Reading a nanobody interface with a NIPSNAP domain-containing protein

How does a binder cover greasy side chains while also satisfying the charges and exposed backbone beside them? That is the problem posed by this site on a NIPSNAP domain-containing protein. Its helices mix leucines with polar residues, and a neighbouring strand offers valines, backbone groups and a glutamate.

Target sequence: MSQYQLRVYTLRSPEALVAYENIWSQHIPGMAKHRITTHGVWTVPAAPGSEEPQLYALVSYRDADDVQERLEAYLSSPEFRADMEGFDISQIVGVAESVLTPTADSPLR

Starting nanobody sequence: QLQLVESGGGLVQAGGSMRLSCAASKNVFFPTMGWHRQAPGKQRELVAKILIARTNYADSVKGRFTISRDNTKNTVYLQMNSLKVEDTAVYYCAAGLTGGRLDYWGQGTQVTVSS

This is the structural model for those sequences.
Amino acid sequence: MSQYQLRVYTLRSPEALVAYENIWSQHIPGMAKHRITTHGVWTVPAAPGSEEPQLYALVSYRDADDVQERLEAYLSSPEFRADMEGFDISQIVGVAESVLTPTADSPLR
Amino acid sequence: QLQLVESGGGLVQAGGSMRLSCAASKNVFFPTMGWHRQAPGKQRELVAKILIARTNYADSVKGRFTISRDNTKNTVYLQMNSLKVEDTAVYYCAAGLTGGRLDYWGQGTQVTVSS
């Protein structure tokens, strides 16, 4: 079984969301170098009356890997820094995560 | 081994100001950084936390303390104004690789406020 993590990012504006989508397209192969597999990346438009849309990303780690070690390696990597170059980090206004354990019959396990 | 190193602590008179700094030994992006403190005989308590652009403060320090970060240097600061004797504690820097958890901790720096 893999260890799954749903990451939810809240962006300041629709324009920031588009920019961050492009960042995530670069993150996918970079994370794979660190044994972090991306299963999906989705967008959610801002709720009515809000300008803060969201990006969801589902990733997984091998059962034998230490999640903290893998994340530290990636977040300190040249790949991550190159991906983030030129992106205004203050456009991310929220970050949340959930650890997910697959159910017995889950298609992703 | 990634380490968080605090600096800026020491002795200060009540009513004074002090600025704490904390830097990581590696260039790691931390979504969450923060400060906790522990007075003698007390449990460690949250002082301030910053998630990228959003801050959260303990009630006892609101209006007197300000947390800030420099994302380019991977550094977090705590500006402490109008210090009280009750602020005397060891102050710990903390950081997390996700939005919710603080998984890395510094060794702490002593802040002593004298009357």

Every structure and binding outcome here is computed rather than measured. Numbering is sequential along each chain, with no antibody scheme. At the start, the binder's CDR1 loop lies against the target's helices, CDR2 sits by the strand around target V95, and CDR3 spans both regions. In each round, a script mutates the best design so far, called the reference.

1. Binder I52, in CDR2, rests against target I89, I92 and V95. Does I52->Y make the binder stickier? Yes, it is predicted to be stickier, and it becomes the reference. The tyrosine keeps target I92 and V95 and reaches Y9 in place of I89. A larger, aromatic side chain probably covers this hydrophobic patch more fully.

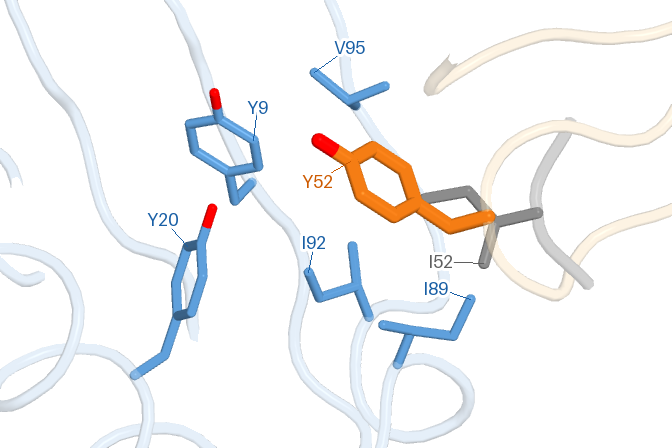
I52->Y near target Y9, I89, I92 and V95, with the old side chain in gray, the new one in orange and target residues in blue. Dashes in these pictures mark polar contacts in a single prediction; the description keeps to bonds found in a majority of the models.

2. Binder V28, in CDR1, touches target L75 and S76, while G100, in CDR3, only grazes target E97. Does the V28->T/G100->S variant lose affinity? No, it gains predicted affinity, and both mutations carry forward. T28 stays against target L75 and hydrogen-bonds to S76, and binder S100 hydrogen-bonds to target E97. Either new hydroxyl could help, and this round cannot separate them.

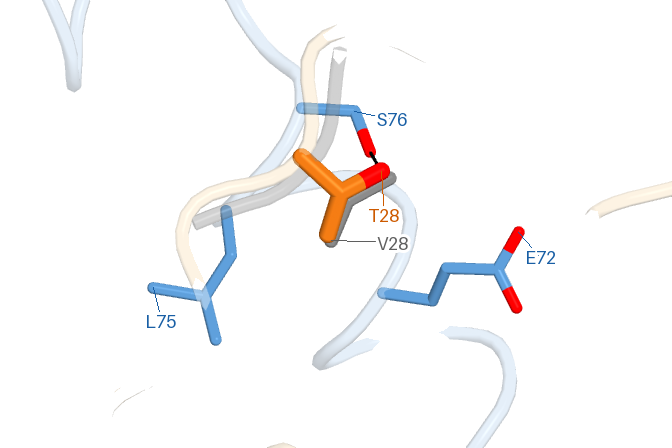
V28->T beside target E72, L75 and S76.

3. Binder T28 now touches target L75 and hydrogen-bonds to S76. For someone deciding whether to order T28->P, does it bind better or worse than the reference? Worse: predicted binding drops, so threonine stays. Proline contacts target E72 and L75 but loses the hydrogen bond, and binder G99 loses its backbone bond to target E97. The rigid ring may distort the loop and shift the fit.

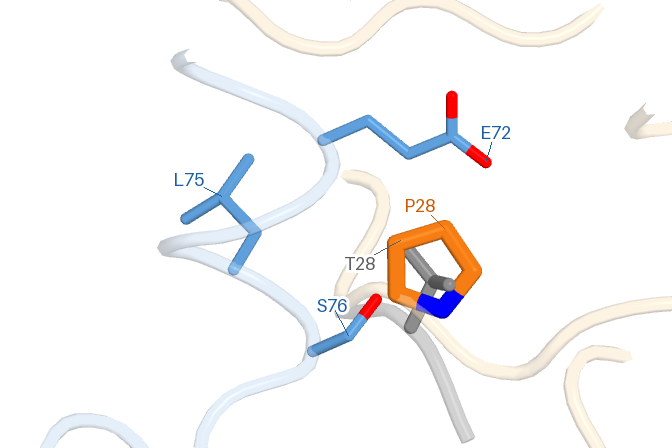
T28->P with target E72, L75 and S76.

4. Binder G99, in CDR3, hydrogen-bonds through its backbone to target E97. Is binding preserved in G99->R? No, the model has it reduced, and glycine stays. Arginine keeps that bond, lies against target V95 and hydrogen-bonds to its backbone. However, binder L97 loses target Q68 and binder S100 loses its bond to target E97, so making room for arginine may unsettle the loop.

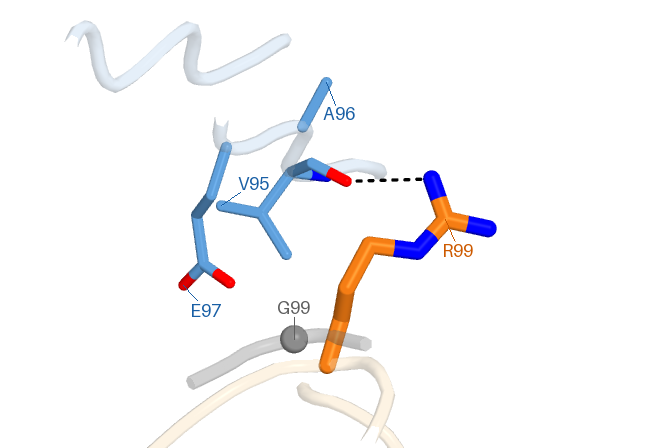
G99->R alongside target V95, A96 and E97.

5. In the current reference, binder Y52 leans on target I92 and V95. Does Y52->G make the binder stickier? No, it is predicted to be less sticky, and the mutation is dropped. Glycine merely brushes target I89, S90 and I92. Removing the ring probably leaves the hydrophobic patch poorly covered, despite new contacts from binder F29 and L51.

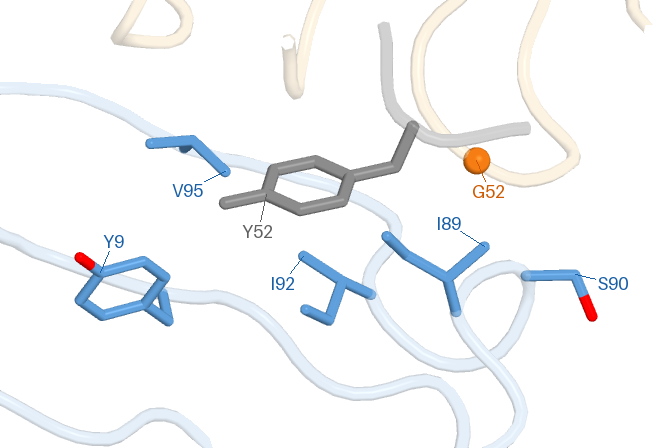
Y52->G among target Y9, I89, S90, I92 and V95.

6. Binder L51, in CDR2, touches target V95, and Y104, in CDR3, hydrogen-bonds to target E72. Does L51->Y/Y104->R lose affinity? Yes, predicted affinity is lost, and neither mutation is kept. Y51 holds target V95 and adds a hydrogen bond to E97. R104 forms a salt bridge with target E72 while binder K26 loses its own, so one charge pair may simply replace another. Neither mutation can be blamed alone.

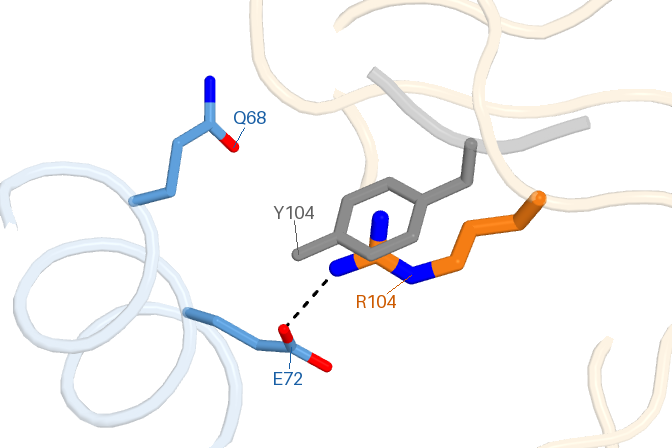
Y104->R next to target Q68 and E72.

7. Binder Y104 still offers its hydrogen bond to target E72. Would Y104->H, if ordered, bind better or worse than the reference? Worse, by the prediction, so tyrosine remains. Histidine makes only glancing contact with target Q68 and E72, and neighbouring binder D103 loses target Q68. The shorter side chain probably cannot reach the glutamate as well.

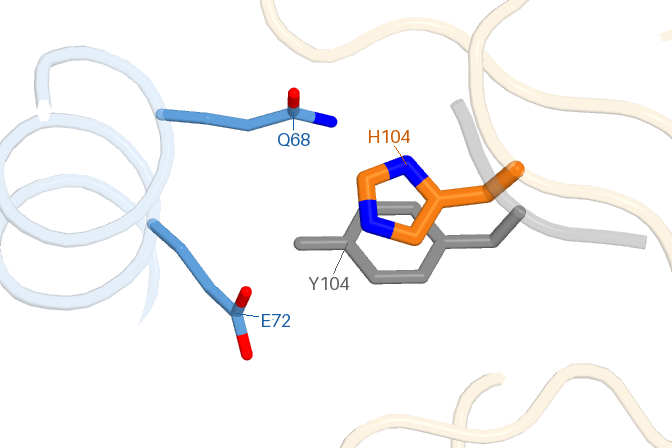
Y104->H with target Q68 and E72.

8. Binder P31, in CDR1, has only faint contact with target L75. Is binding preserved in P31->E? Yes, predicted binding is essentially preserved, and the reference stands. Glutamate gains a hydrogen bond to target Y9, but CDR3 gives up contacts with target Q68 and E97. Gains and losses may roughly cancel.

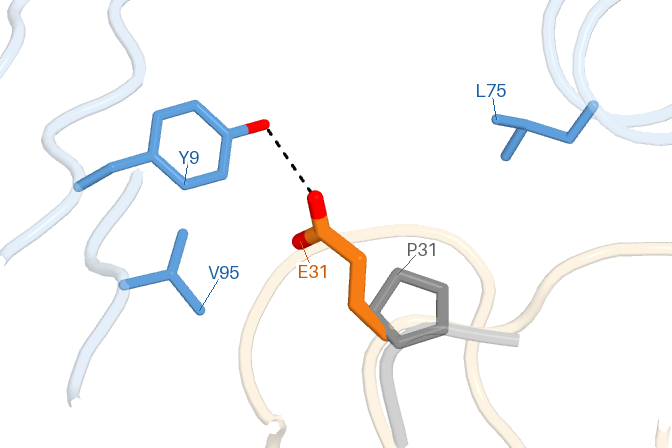
P31->E near target Y9, L75 and V95.

9. Binder L51 sits against V95 on the target strand. Does L51->N make the binder stickier? Yes, the model makes it stickier, and this is the new reference. Asparagine touches target G94 and V95 and hydrogen-bonds to the V95 backbone, while binder Y52 picks up target Y9 and G94. A compact amide seems to suit the exposed backbone and may let the adjacent ring settle more closely.

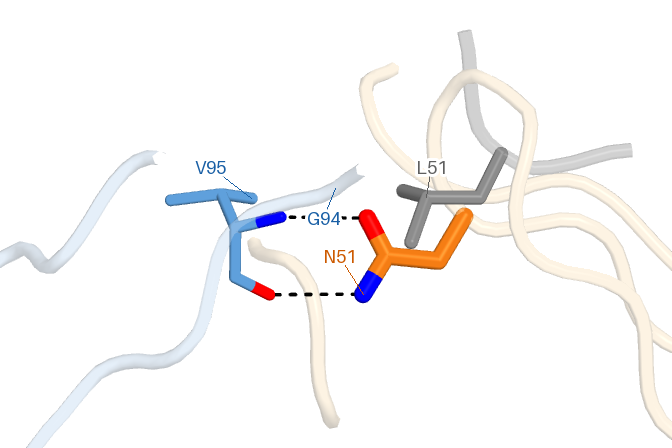
L51->N against target G94 and V95.

10. Binder Y52 now contacts target Y9, I89, I92, G94 and V95. Does Y52->A lose affinity? Yes, computed affinity falls, and tyrosine is retained. Alanine reaches only target I92, V93 and G94, and binder A53 and R54 lose their backbone hydrogen bonds with target V93. The ring may both cover the patch and hold CDR2 in line with the strand.

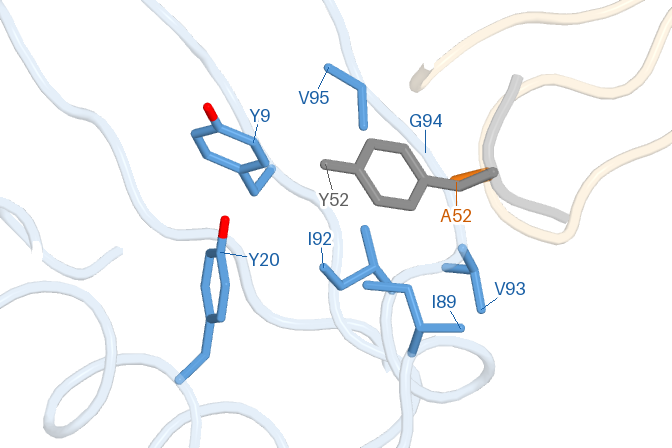
Y52->A with target Y9, I89, I92, V93, G94 and V95.

11. Binder L97, in CDR3, nestles among Q68, L71, E72 and L75 on the target's helical surface. If L97->N is up for ordering, does it bind better or worse than the reference? Worse: expected binding drops, and leucine stays. Asparagine hydrogen-bonds to target Q68 and still touches L71 and L75, but loses E72. A polar amide is probably a poor substitute beside those leucines.

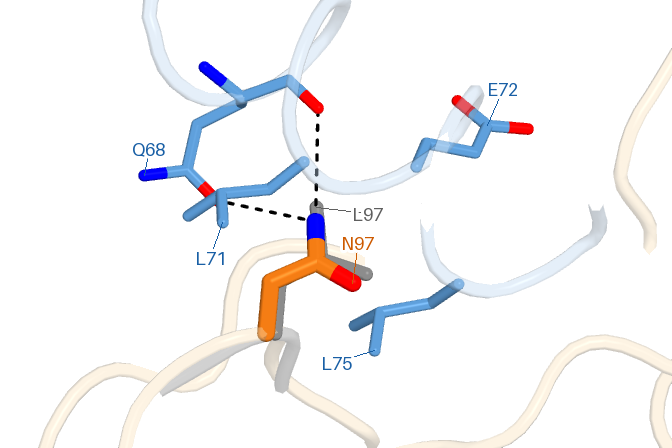
L97->N among target Q68, L71, E72 and L75.

12. Binder T28 meets target L75 and hydrogen-bonds to S76. Is binding preserved in T28->I? Yes, it is essentially unchanged in the model, and the reference keeps threonine. Isoleucine lies against target E72, L75 and S76, and binder N27 gains contact with target R81. The hydrogen bond appears dispensable, perhaps because broader packing makes up for it.

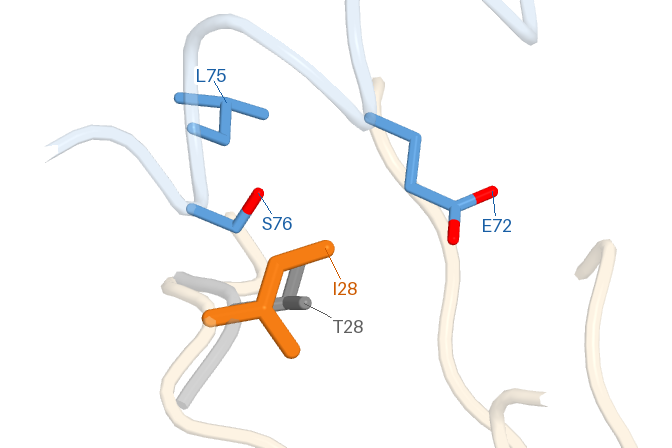
T28->I beside target E72, L75 and S76.

13. Binder N51 fits against target G94 and V95 and bonds to the V95 backbone. Does N51->H make the binder stickier? No, the prediction is less sticky, so asparagine remains. Histidine keeps the hydrogen bond but loses the packing. Binder Y52 also leaves target Y9, and the backbone bonds to target V93 disappear. This suggests that the bulkier ring nudges CDR2 out of place.

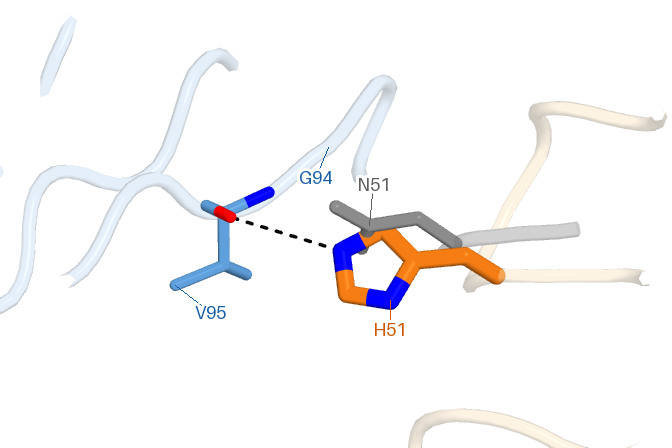
N51->H next to target G94 and V95.

14. Binder T28 engages target L75 and S76, while binder Y52 covers the patch around target Y9, I92 and V95. Does T28->V/Y52->A lose affinity? Yes, the predicted loss is large, and both are discarded. Valine touches target L75 and S76 without the hydrogen bond, and CDR2 changes as in round 10. Since Y52->A alone costs less, valine seems to add to the damage, perhaps because it has neither threonine's hydroxyl nor isoleucine's reach.

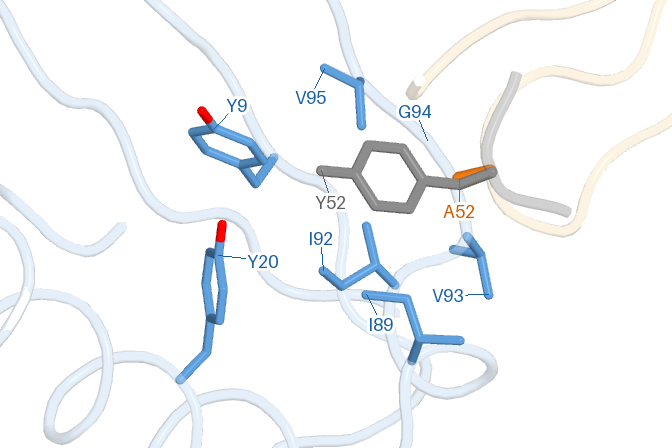
Y52->A, one of the paired mutations, near target Y9, I89, I92, V93 and V95.

15. Binder Y52 lies across target Y9, I89, I92, G94 and V95. Should someone ordering Y52->K expect better or worse binding than the reference? Far worse: predicted binding drops sharply, and the reference is unchanged. The model cannot place this variant reliably, so there are no new contacts to interpret. A charged, flexible lysine is plausibly a poor match for a greasy patch.

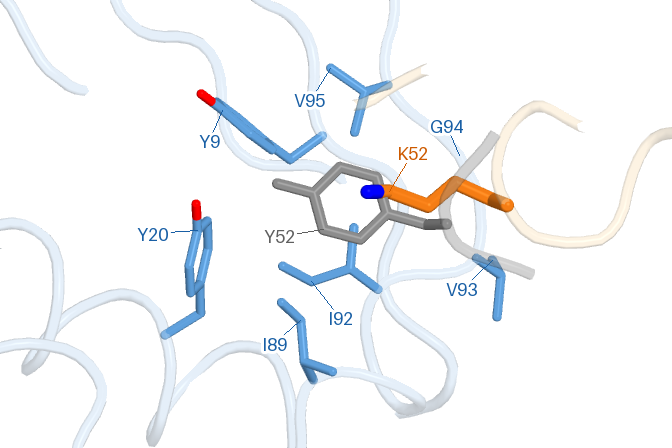
Y52->K with target Y9, Y20, I89, I92 and V95.

16. Binder N27, in CDR1, only skims target L75, S76 and R81. Is binding preserved in N27->Q? Yes, computed binding is about the same, and the mutation is not carried forward. The longer glutamine touches target R81 and hydrogen-bonds to it, while binder N51 loses its packing against target V95. The new bond may be worth little if water already satisfies that arginine.

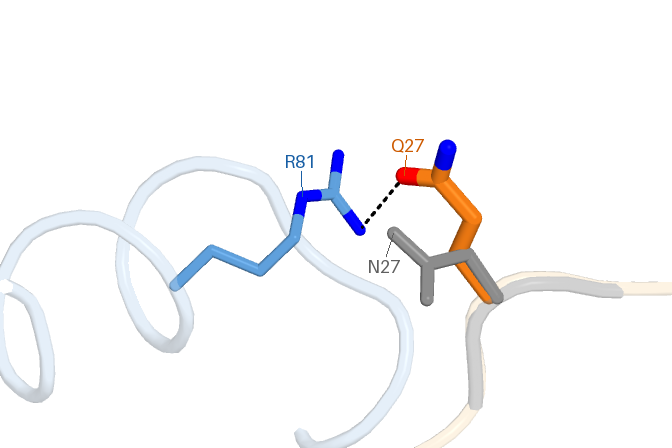
N27->Q beside target R81.

17. In CDR1, binder K26 forms a salt bridge with target E72, and binder F29 touches target F80 and I89 while bonding backbone to backbone with L75. Does K26->N/F29->V make the binder stickier? No, it is modelled as less sticky, and the reference stands. N26 has no stable target contact, V29 keeps only target F80, and binder T28 loses its bond to target S76. The lost charge pair, the smaller hydrophobic side chain or both could be responsible.

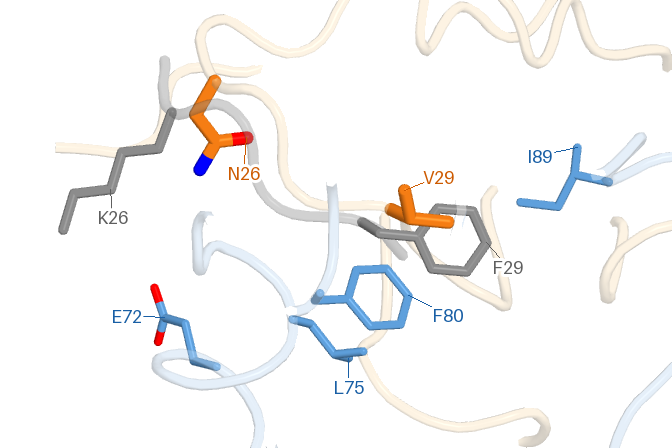
K26->N/F29->V with target E72, L75, F80 and I89.

The best design overall is the reference from round 9. It carries V28->T/L51->N/I52->Y/G100->S and is predicted to bind far better than the start.

Final sequence: QLQLVESGGGLVQAGGSMRLSCAASKNTFFPTMGWHRQAPGKQRELVAKINYARTNYADSVKGRFTISRDNTKNTVYLQMNSLKVEDTAVYYCAAGLTGSRLDYWGQGTQVTVSS

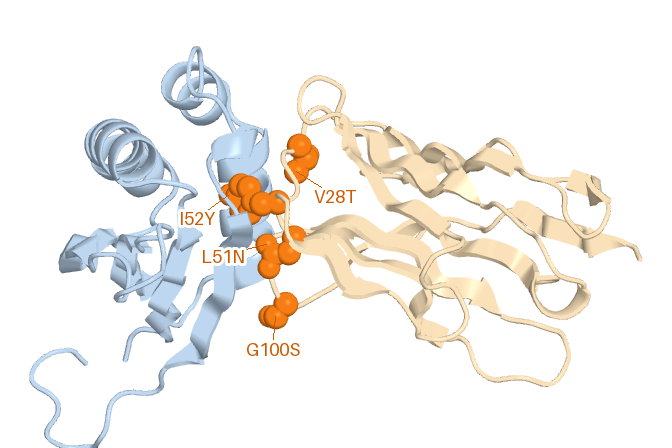
The whole final complex, with the target in pale blue, the binder in pale orange and side chains that differ from the start as orange spheres.

So what does this target want from a binder? Along the strand, the predictions favor a large aromatic side chain at binder position 52, covering target Y9, I89, I92 and V95. Tyrosine outranks isoleucine, glycine, alanine and, by a wide margin, lysine. At binder position 51 they favor a compact asparagine that bonds to the target backbone while leaving binder A53 and R54 paired with target V93.

On the helices, the predictions favor a hydrophobic leucine at binder position 97 and a tyrosine at 104 that reaches target E72. Binder position 28 accepts threonine or isoleucine about equally. Binder K26 and F29 look worth keeping, though they are tested only together, and the separate value of binder S100 is unknown.

The predictions argue against proline at binder position 28, histidine at 51 or 104, a tiny or positively charged residue at 52, asparagine at 97 and arginine in place of glycine at 99. An extra hydrogen bond from binder position 27 or 31 brings no clear predicted gain, so a new contact is best judged together with what the rest of the interface gives up.